Q: Which surface of the target, a NUDIX hydrolase from Bacillaceae, does this 83-residue minibinder cover?

Target: MVAGATVLCINERKELLLQYRSDADIWGLPGGVMEYGESLEETAARELHEETGLLAGELQFIRILSGPEECHTYPNGDQIFGVTVVYLARRIMGTPKVTGESRELRYFSLDDLPSPLVTKARRIINELSPGSI

Starting binder: MSRRERNEELIRRLERIKEEVRRLPLDDKEAFRAVVARLMEIVPELGFELSNFQGFIRRSSGEKIREMLISYIEAFMEHLRSQ

Co-folded model of the target and the binder:
């Protein structure tokens, strides 16, 4: 069982920060796997800063993703079930900075999302409540 | 004092703290914790992030702690310049 966090960063223009991963050639949300001894809030804050350079004044819990759709089967037949907590970053500080793992960081209108986009990210975005942002 | 003047003074203070962090002994985690405590007083806007940083100090090598703390300070200094 693997736990992780994903972070939504929405600017004043209601645009969502996405990153283009150079290793997978696909757009996705900032986030990553919980390290030993971390809380999920600590994971989210760390991954946000490591991947984008941003800091948050607060992380607001949005939802948990779990179940069959969070299962990954590796080539050796091992199955890993994941749990992902989705946070919304509030009072974002700093300017997004490209890291070595991303070729691009950009804000996108929720009405004009890029392609290709990771399936989990599209699901999170499509299921957002307008009031939560 | 104007907001610009306050931010410029704060940036100068943060620059000095950043240079202090570069010289800290990597095996002295209490020195890093003391800097974090000072930063929490100086820049309360970072309270959430710095509170989470306490866990990072517990889990990480001195090299990683120094690198990340410097990165936090630099990100906030850049934020102040953009205000």
């Amino acid at each position: 069982m693997v736990a992780g966090a994903t972070v939504l960063c929405i600017n004043e223009r209601k645009e969502l920060l996405l990153q283009y991963r150079s290793d997978a050639d696909i757009w996705g949300l900032p986030g990553g796997v919980m390290e030993y001894g971390e809380s999920l809030e600590e994971t989210a804050a760390r991954e946000l800063h490591e991947e984008t350079g941003l800091l948050a004044g607060e992380l607001q819990f949005i939802r948990i993703l779990s179940g069959p759709e969070e299962c990954h089967t590796y080539p050796n037949g091992d199955q890993i079930f994941g749990v992902t907590v989705v946070y919304l970053a509030r009072r974002i500080m700093g300017t997004p900075k490209v890291t070595g793992e991303s070729r691009e960081l950009r804000y996108f209108s929720l009405d004009d999302l890029p392609s290709p986009l990771v399936t989990k990210a599209r699901r999170i975005i499509n299921e957002l409540s307008p009031g939560s942002i | 004092m104007s907001r610009r003047e306050r931010n410029e003074e704060l940036i100068r203070r943060l620059e000095r703290i950043k240079e202090e962090v570069r010289r800290l002994p990597l095996d002295d985690k209490e020195a890093f914790r003391a800097v974090v405590a000072r930063l929490m007083e100086i820049v309360p806007e970072l309270g959430f992030e710095l509170s989470n940083f306490q866990g990072f100090i517990r889990r990480s090598s001195g090299e990683k702690i120094r690198e990340m703390l410097i990165s936090y300070i630099e990100a906030f200094m850049e934020h102040l310049r953009s205000q």

A: It covers a charged helix, including target E42, R46, H49 and E50, a short strand, and loops bearing L55 and M93. All structures and outcomes here are model predictions, untested by experiment.

Q: Each trial mutates the incumbent, the best binder so far. Would you expect F48N to destabilise the complex?

A: Yes, it is likely destabilised severely. From binder helix 3, F48 lies against target G57, E58 and L59. Asparagine loses L59, suggesting this strand needs a large hydrophobic partner.

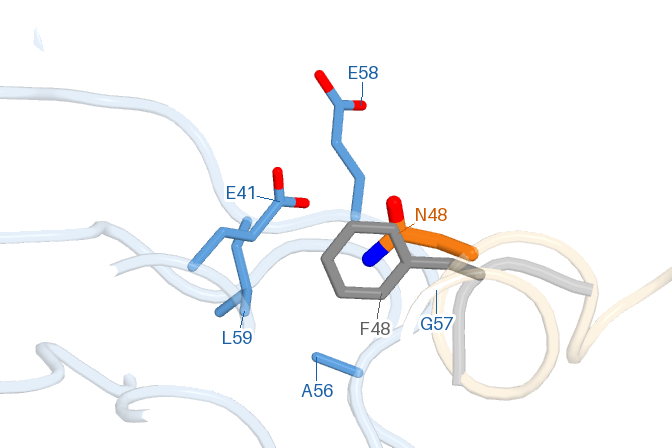
F48N near target G57, E58 and L59, with the old side chain gray, the new orange and target residues blue. Each close-up shows one of several predicted models, with close polar atoms joined by dashes; the text follows the consensus of the predictions, so the two can differ.

Q: Does binding get worse or better with L46R?

A: Much worse, most likely. This binder loop leucine nestles against target L55 and M93. With arginine, no reliable binding arrangement emerges, perhaps because charge suits that greasy patch poorly.

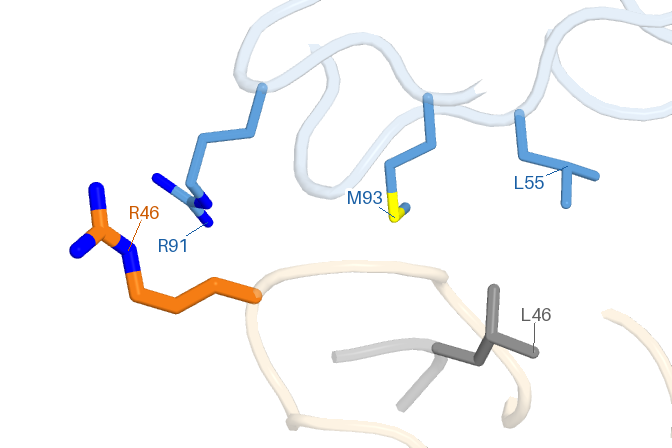
L46R laid onto the earlier design's pose, near target L55 and M93.

Q: Would R59S help the binder engage?

A: No, it should hinder engagement. R59, in helix 3, forms salt bridges with target E38 and E42, whereas serine only grazes Y36. Binder R58 picks up E42, apparently without compensating.

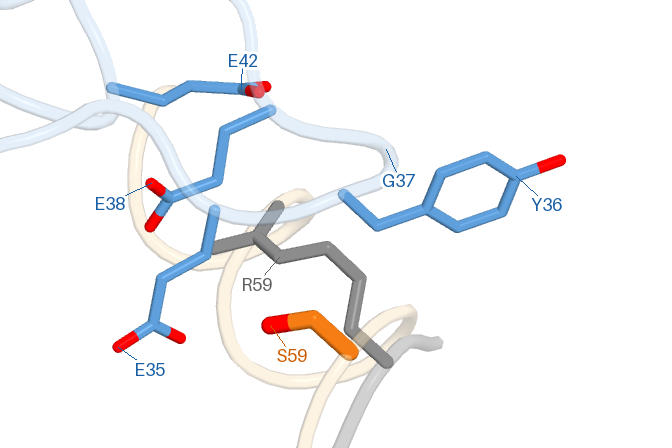
R59S near target Y36, E38 and E42.

Q: Would F56L hurt the binder's grip?

A: No, predicted binding holds steady. Helix 3 loses its F56 contact with target R46, while binder K64 gains a salt bridge to target E50. The ring seems dispensable.

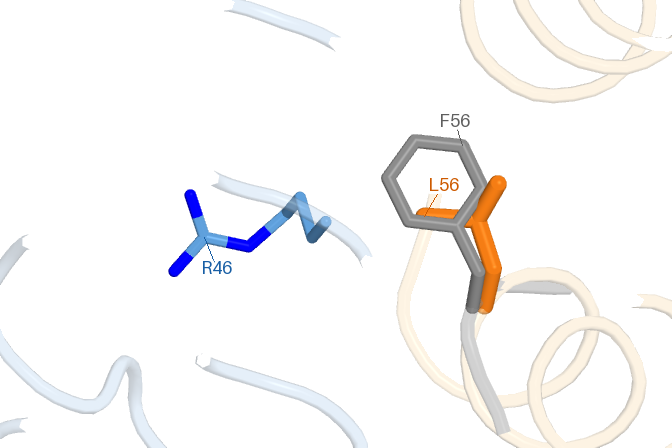
F56L near target R46.

Q: Is the H79D variant a stronger binder than the incumbent?

A: No, it is predicted to be equivalent. In helix 4, both residues touch target M93 and hydrogen-bond to the G94 backbone, which may explain the tolerance.

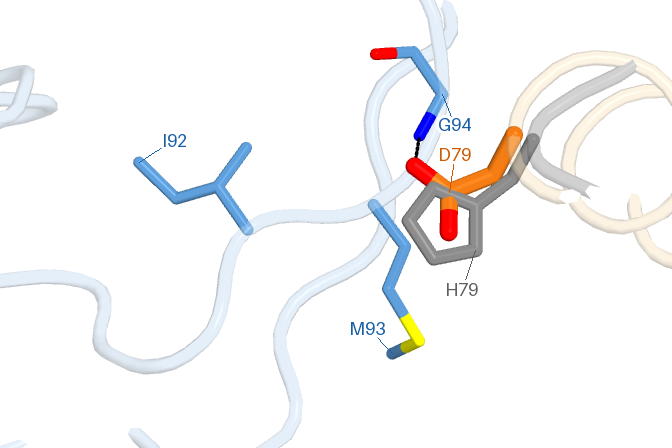
H79D near target M93 and G94.

Q: If the binder carried Y72M, would binding strengthen?

A: No, it should stay about the same. Y72, in helix 4, rests against target H49 and L55. Methionine only brushes them, so close packing here appears optional.

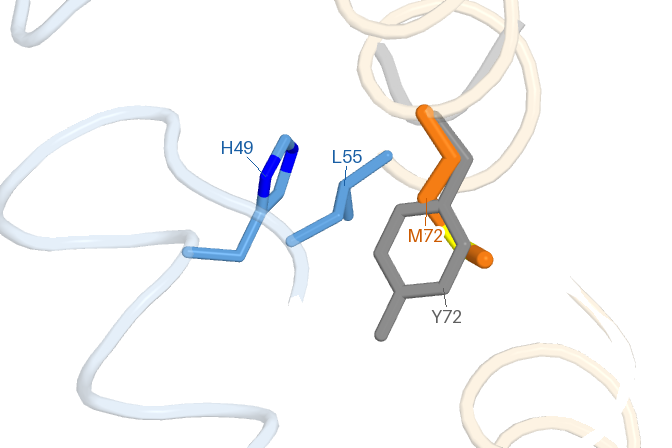
Y72M near target H49 and L55.

Q: Would you expect E78R to destabilise the complex?

A: No, stability likely stays the same. A salt bridge from helix 4 to target K97 gives way to neighbouring positive charges. The contacts don't explain why this goes unpunished.

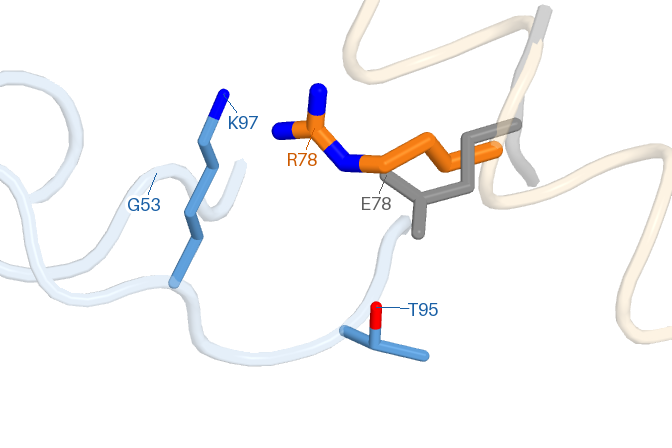
E78R near target T95 and K97.

Q: Is binding worse or better with M68R?

A: Better, most likely, making this the incumbent. Methionine in helix 4 merely touches target E50. Arginine forms a salt bridge with it and lies along target R46, the pairing apparently outweighing that nearby like charge.

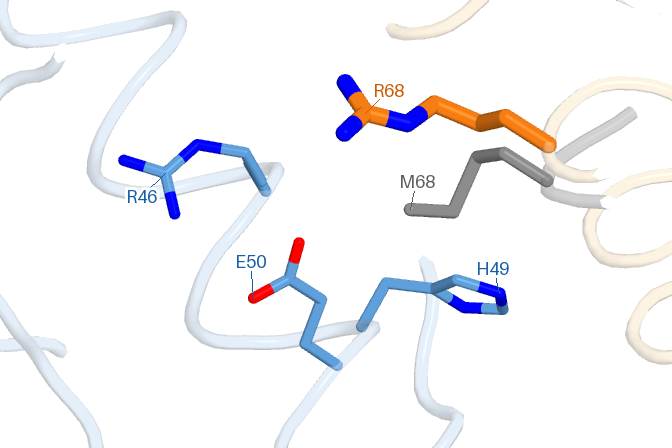
M68R near target R46 and E50.

Q: Would N52L help engagement?

A: Yes, it should help, and it joins M68R in the incumbent. Asparagine in helix 3 touches target E42, while leucine reaches E41 too, plausibly covering the glutamates' nonpolar stems.

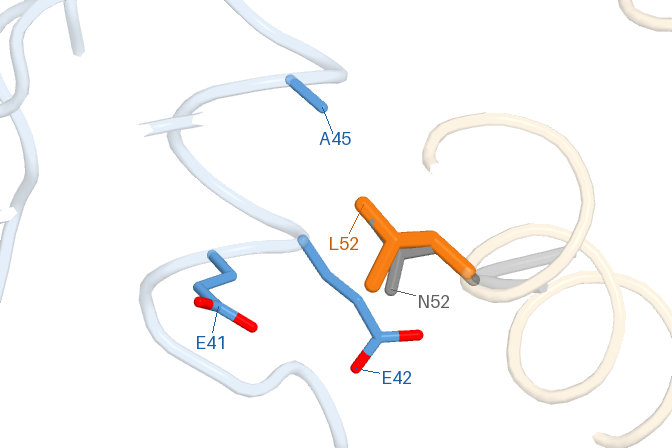
N52L near target E41 and E42.

Q: Would S71G hurt the grip?

A: Yes, binding is expected to weaken. Serine hydrogen-bonds to target H49, which glycine scarcely reaches. Glycine may also loosen helix 4.

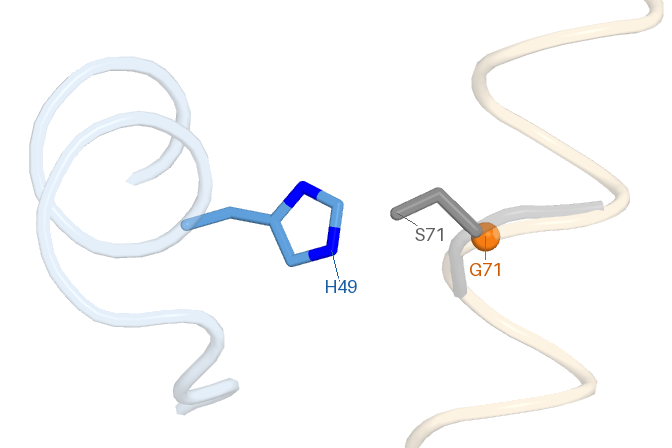
S71G near target H49.

Q: Does the A75S variant bind more strongly than the incumbent?

A: No, they are predicted to be equivalent. This helix 4 position keeps its contact with target L55 and gains a hydrogen bond to H49, but binder S71 loses its own. One bond seems to replace the other.

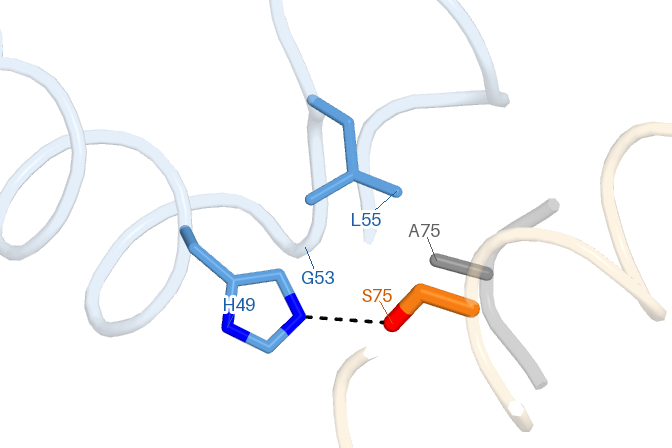
A75S near target H49 and L55.

Q: With E78F, would binding get stronger?

A: No, it should weaken instead. Phenylalanine leans on target T95 and K97 without glutamate's salt bridge. Since arginine is tolerated, the trouble may be a hydrophobic ring in a polar setting, more than the lost bridge.

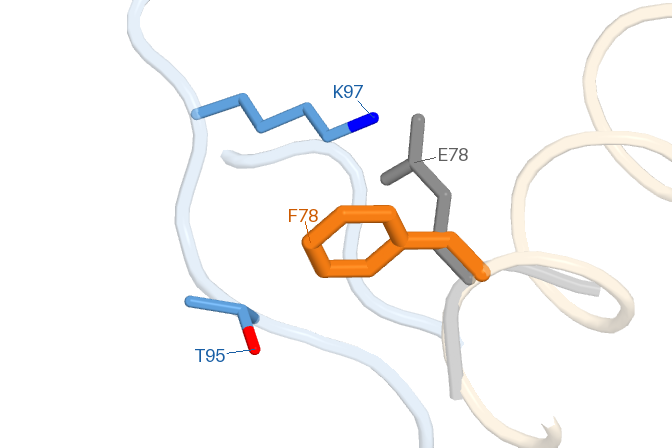
E78F near target T95 and K97.

Q: Would you expect F56H to destabilise the complex?

A: No, stability is likely unchanged. In this incumbent, F56 only skims target E42, as does histidine. Together with F56L, that suggests a peripheral position.

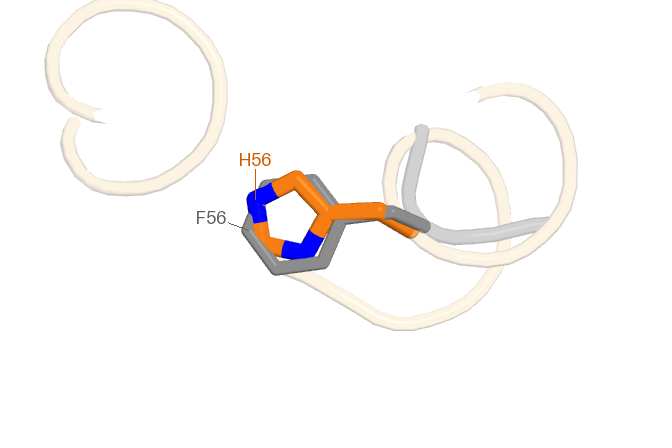
F56H, with no target residue close enough to be drawn.

Q: Does R59Q make binding worse or better?

A: Worse, most likely. Glutamine still touches target G37 but loses the salt bridges to E38 and E42. As with serine, the missing positive charge is the probable cause.

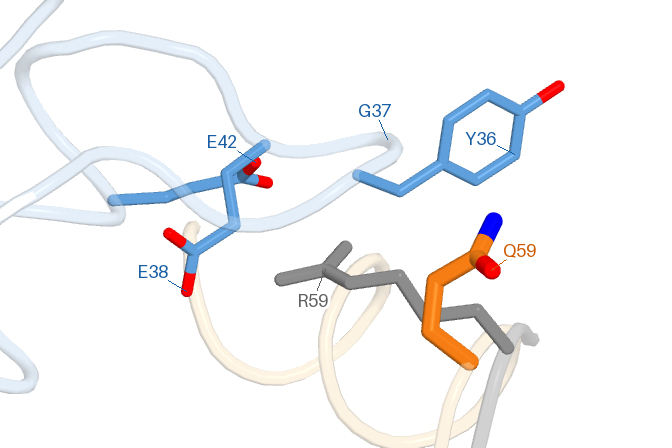
R59Q near target G37, E38 and E42.

Q: Would E49K help the binder engage?

A: No, it should hinder engagement greatly. E49, in helix 3, sits against target L55 and hydrogen-bonds to the A56 backbone. Lysine yields no dependable docking, possibly because it cannot accept that bond.

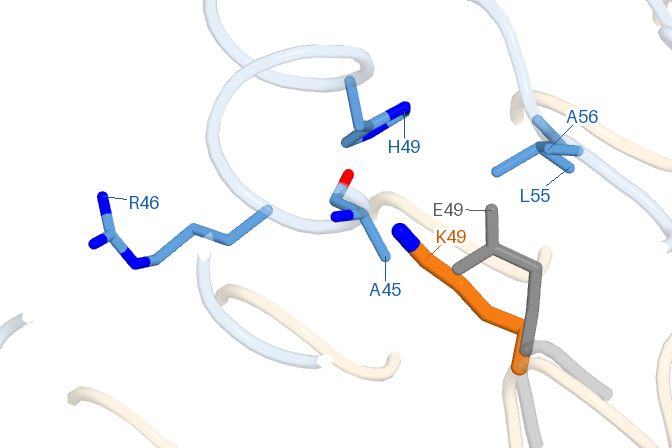
E49K near target L55 and A56.

Q: Would L46F hurt the grip?

A: Yes, predicted binding weakens sharply. Phenylalanine keeps target M93 but loses L55, and binder E49 and H79 lose their hydrogen bonds to the target backbone. Taken with L46R, this suggests the site needs leucine's shape as well as its hydrophobicity.

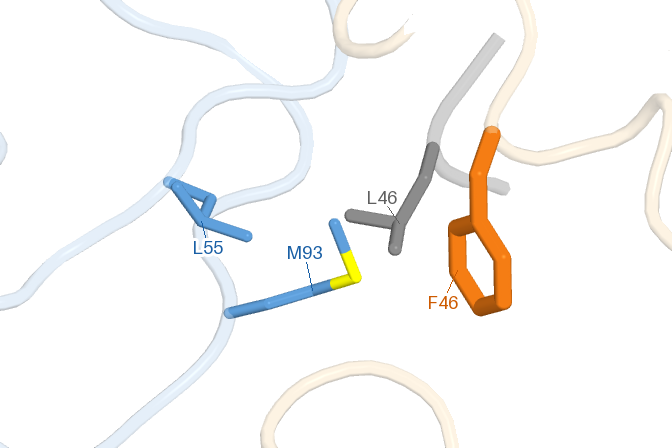
L46F near target L55 and M93.

Q: Is the E49D variant stronger than the incumbent?

A: No, it is predicted to be far weaker. Aspartate retains the charge and the contact with target L55, but loses the A56 bond. One carbon shorter, it probably cannot reach.

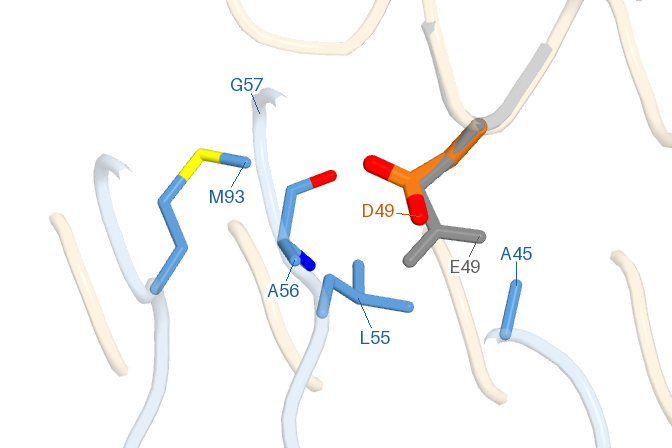
E49D near target L55 and A56.

Q: If the binder carried R68S, would binding strengthen?

A: No, it is expected to weaken. Serine makes no lasting target contact, giving up both R46 and the E50 salt bridge. Length and positive charge both seem useful here.

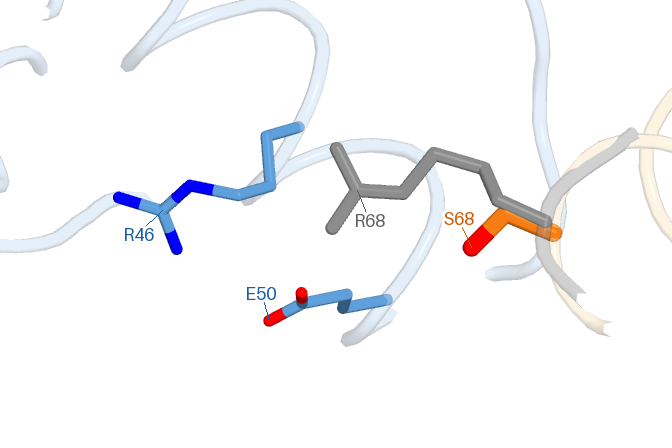
R68S near target R46 and E50.

Q: Which design comes out best overall?

A: The one carrying N52L+M68R, predicted to bind far better than the start, with a confidently modelled interface.

Its sequence: MSRRERNEELIRRLERIKEEVRRLPLDDKEAFRAVVARLMEIVPELGFELSLFQGFIRRSSGEKIRERLISYIEAFMEHLRSQ

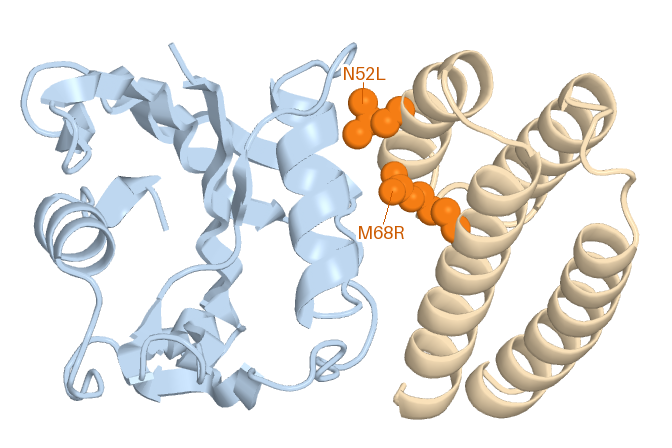
The final complex, with the target pale blue, the binder pale orange and side chains differing from the start as orange spheres.

Q: What does this target want from a binder?

A: The predictions favor three anchors above all: leucine at binder position 46 against target L55 and M93, phenylalanine at 48 along the strand, and glutamate at 49 reaching the A56 backbone. Around them, they favor arginines at 59 and 68 facing target glutamates, leucine at 52 over target E41 and E42, and a hydrogen-bond partner for target H49, such as serine at 71.

Binder positions 56, 72, 75 and 79 tolerate the substitutions tried, and 78 accepts either charge. The predictions argue against charge or an aromatic ring at 46, a small polar residue at 48, shortening or reversing the charge of E49, neutralising either arginine, glycine at 71 and phenylalanine at 78.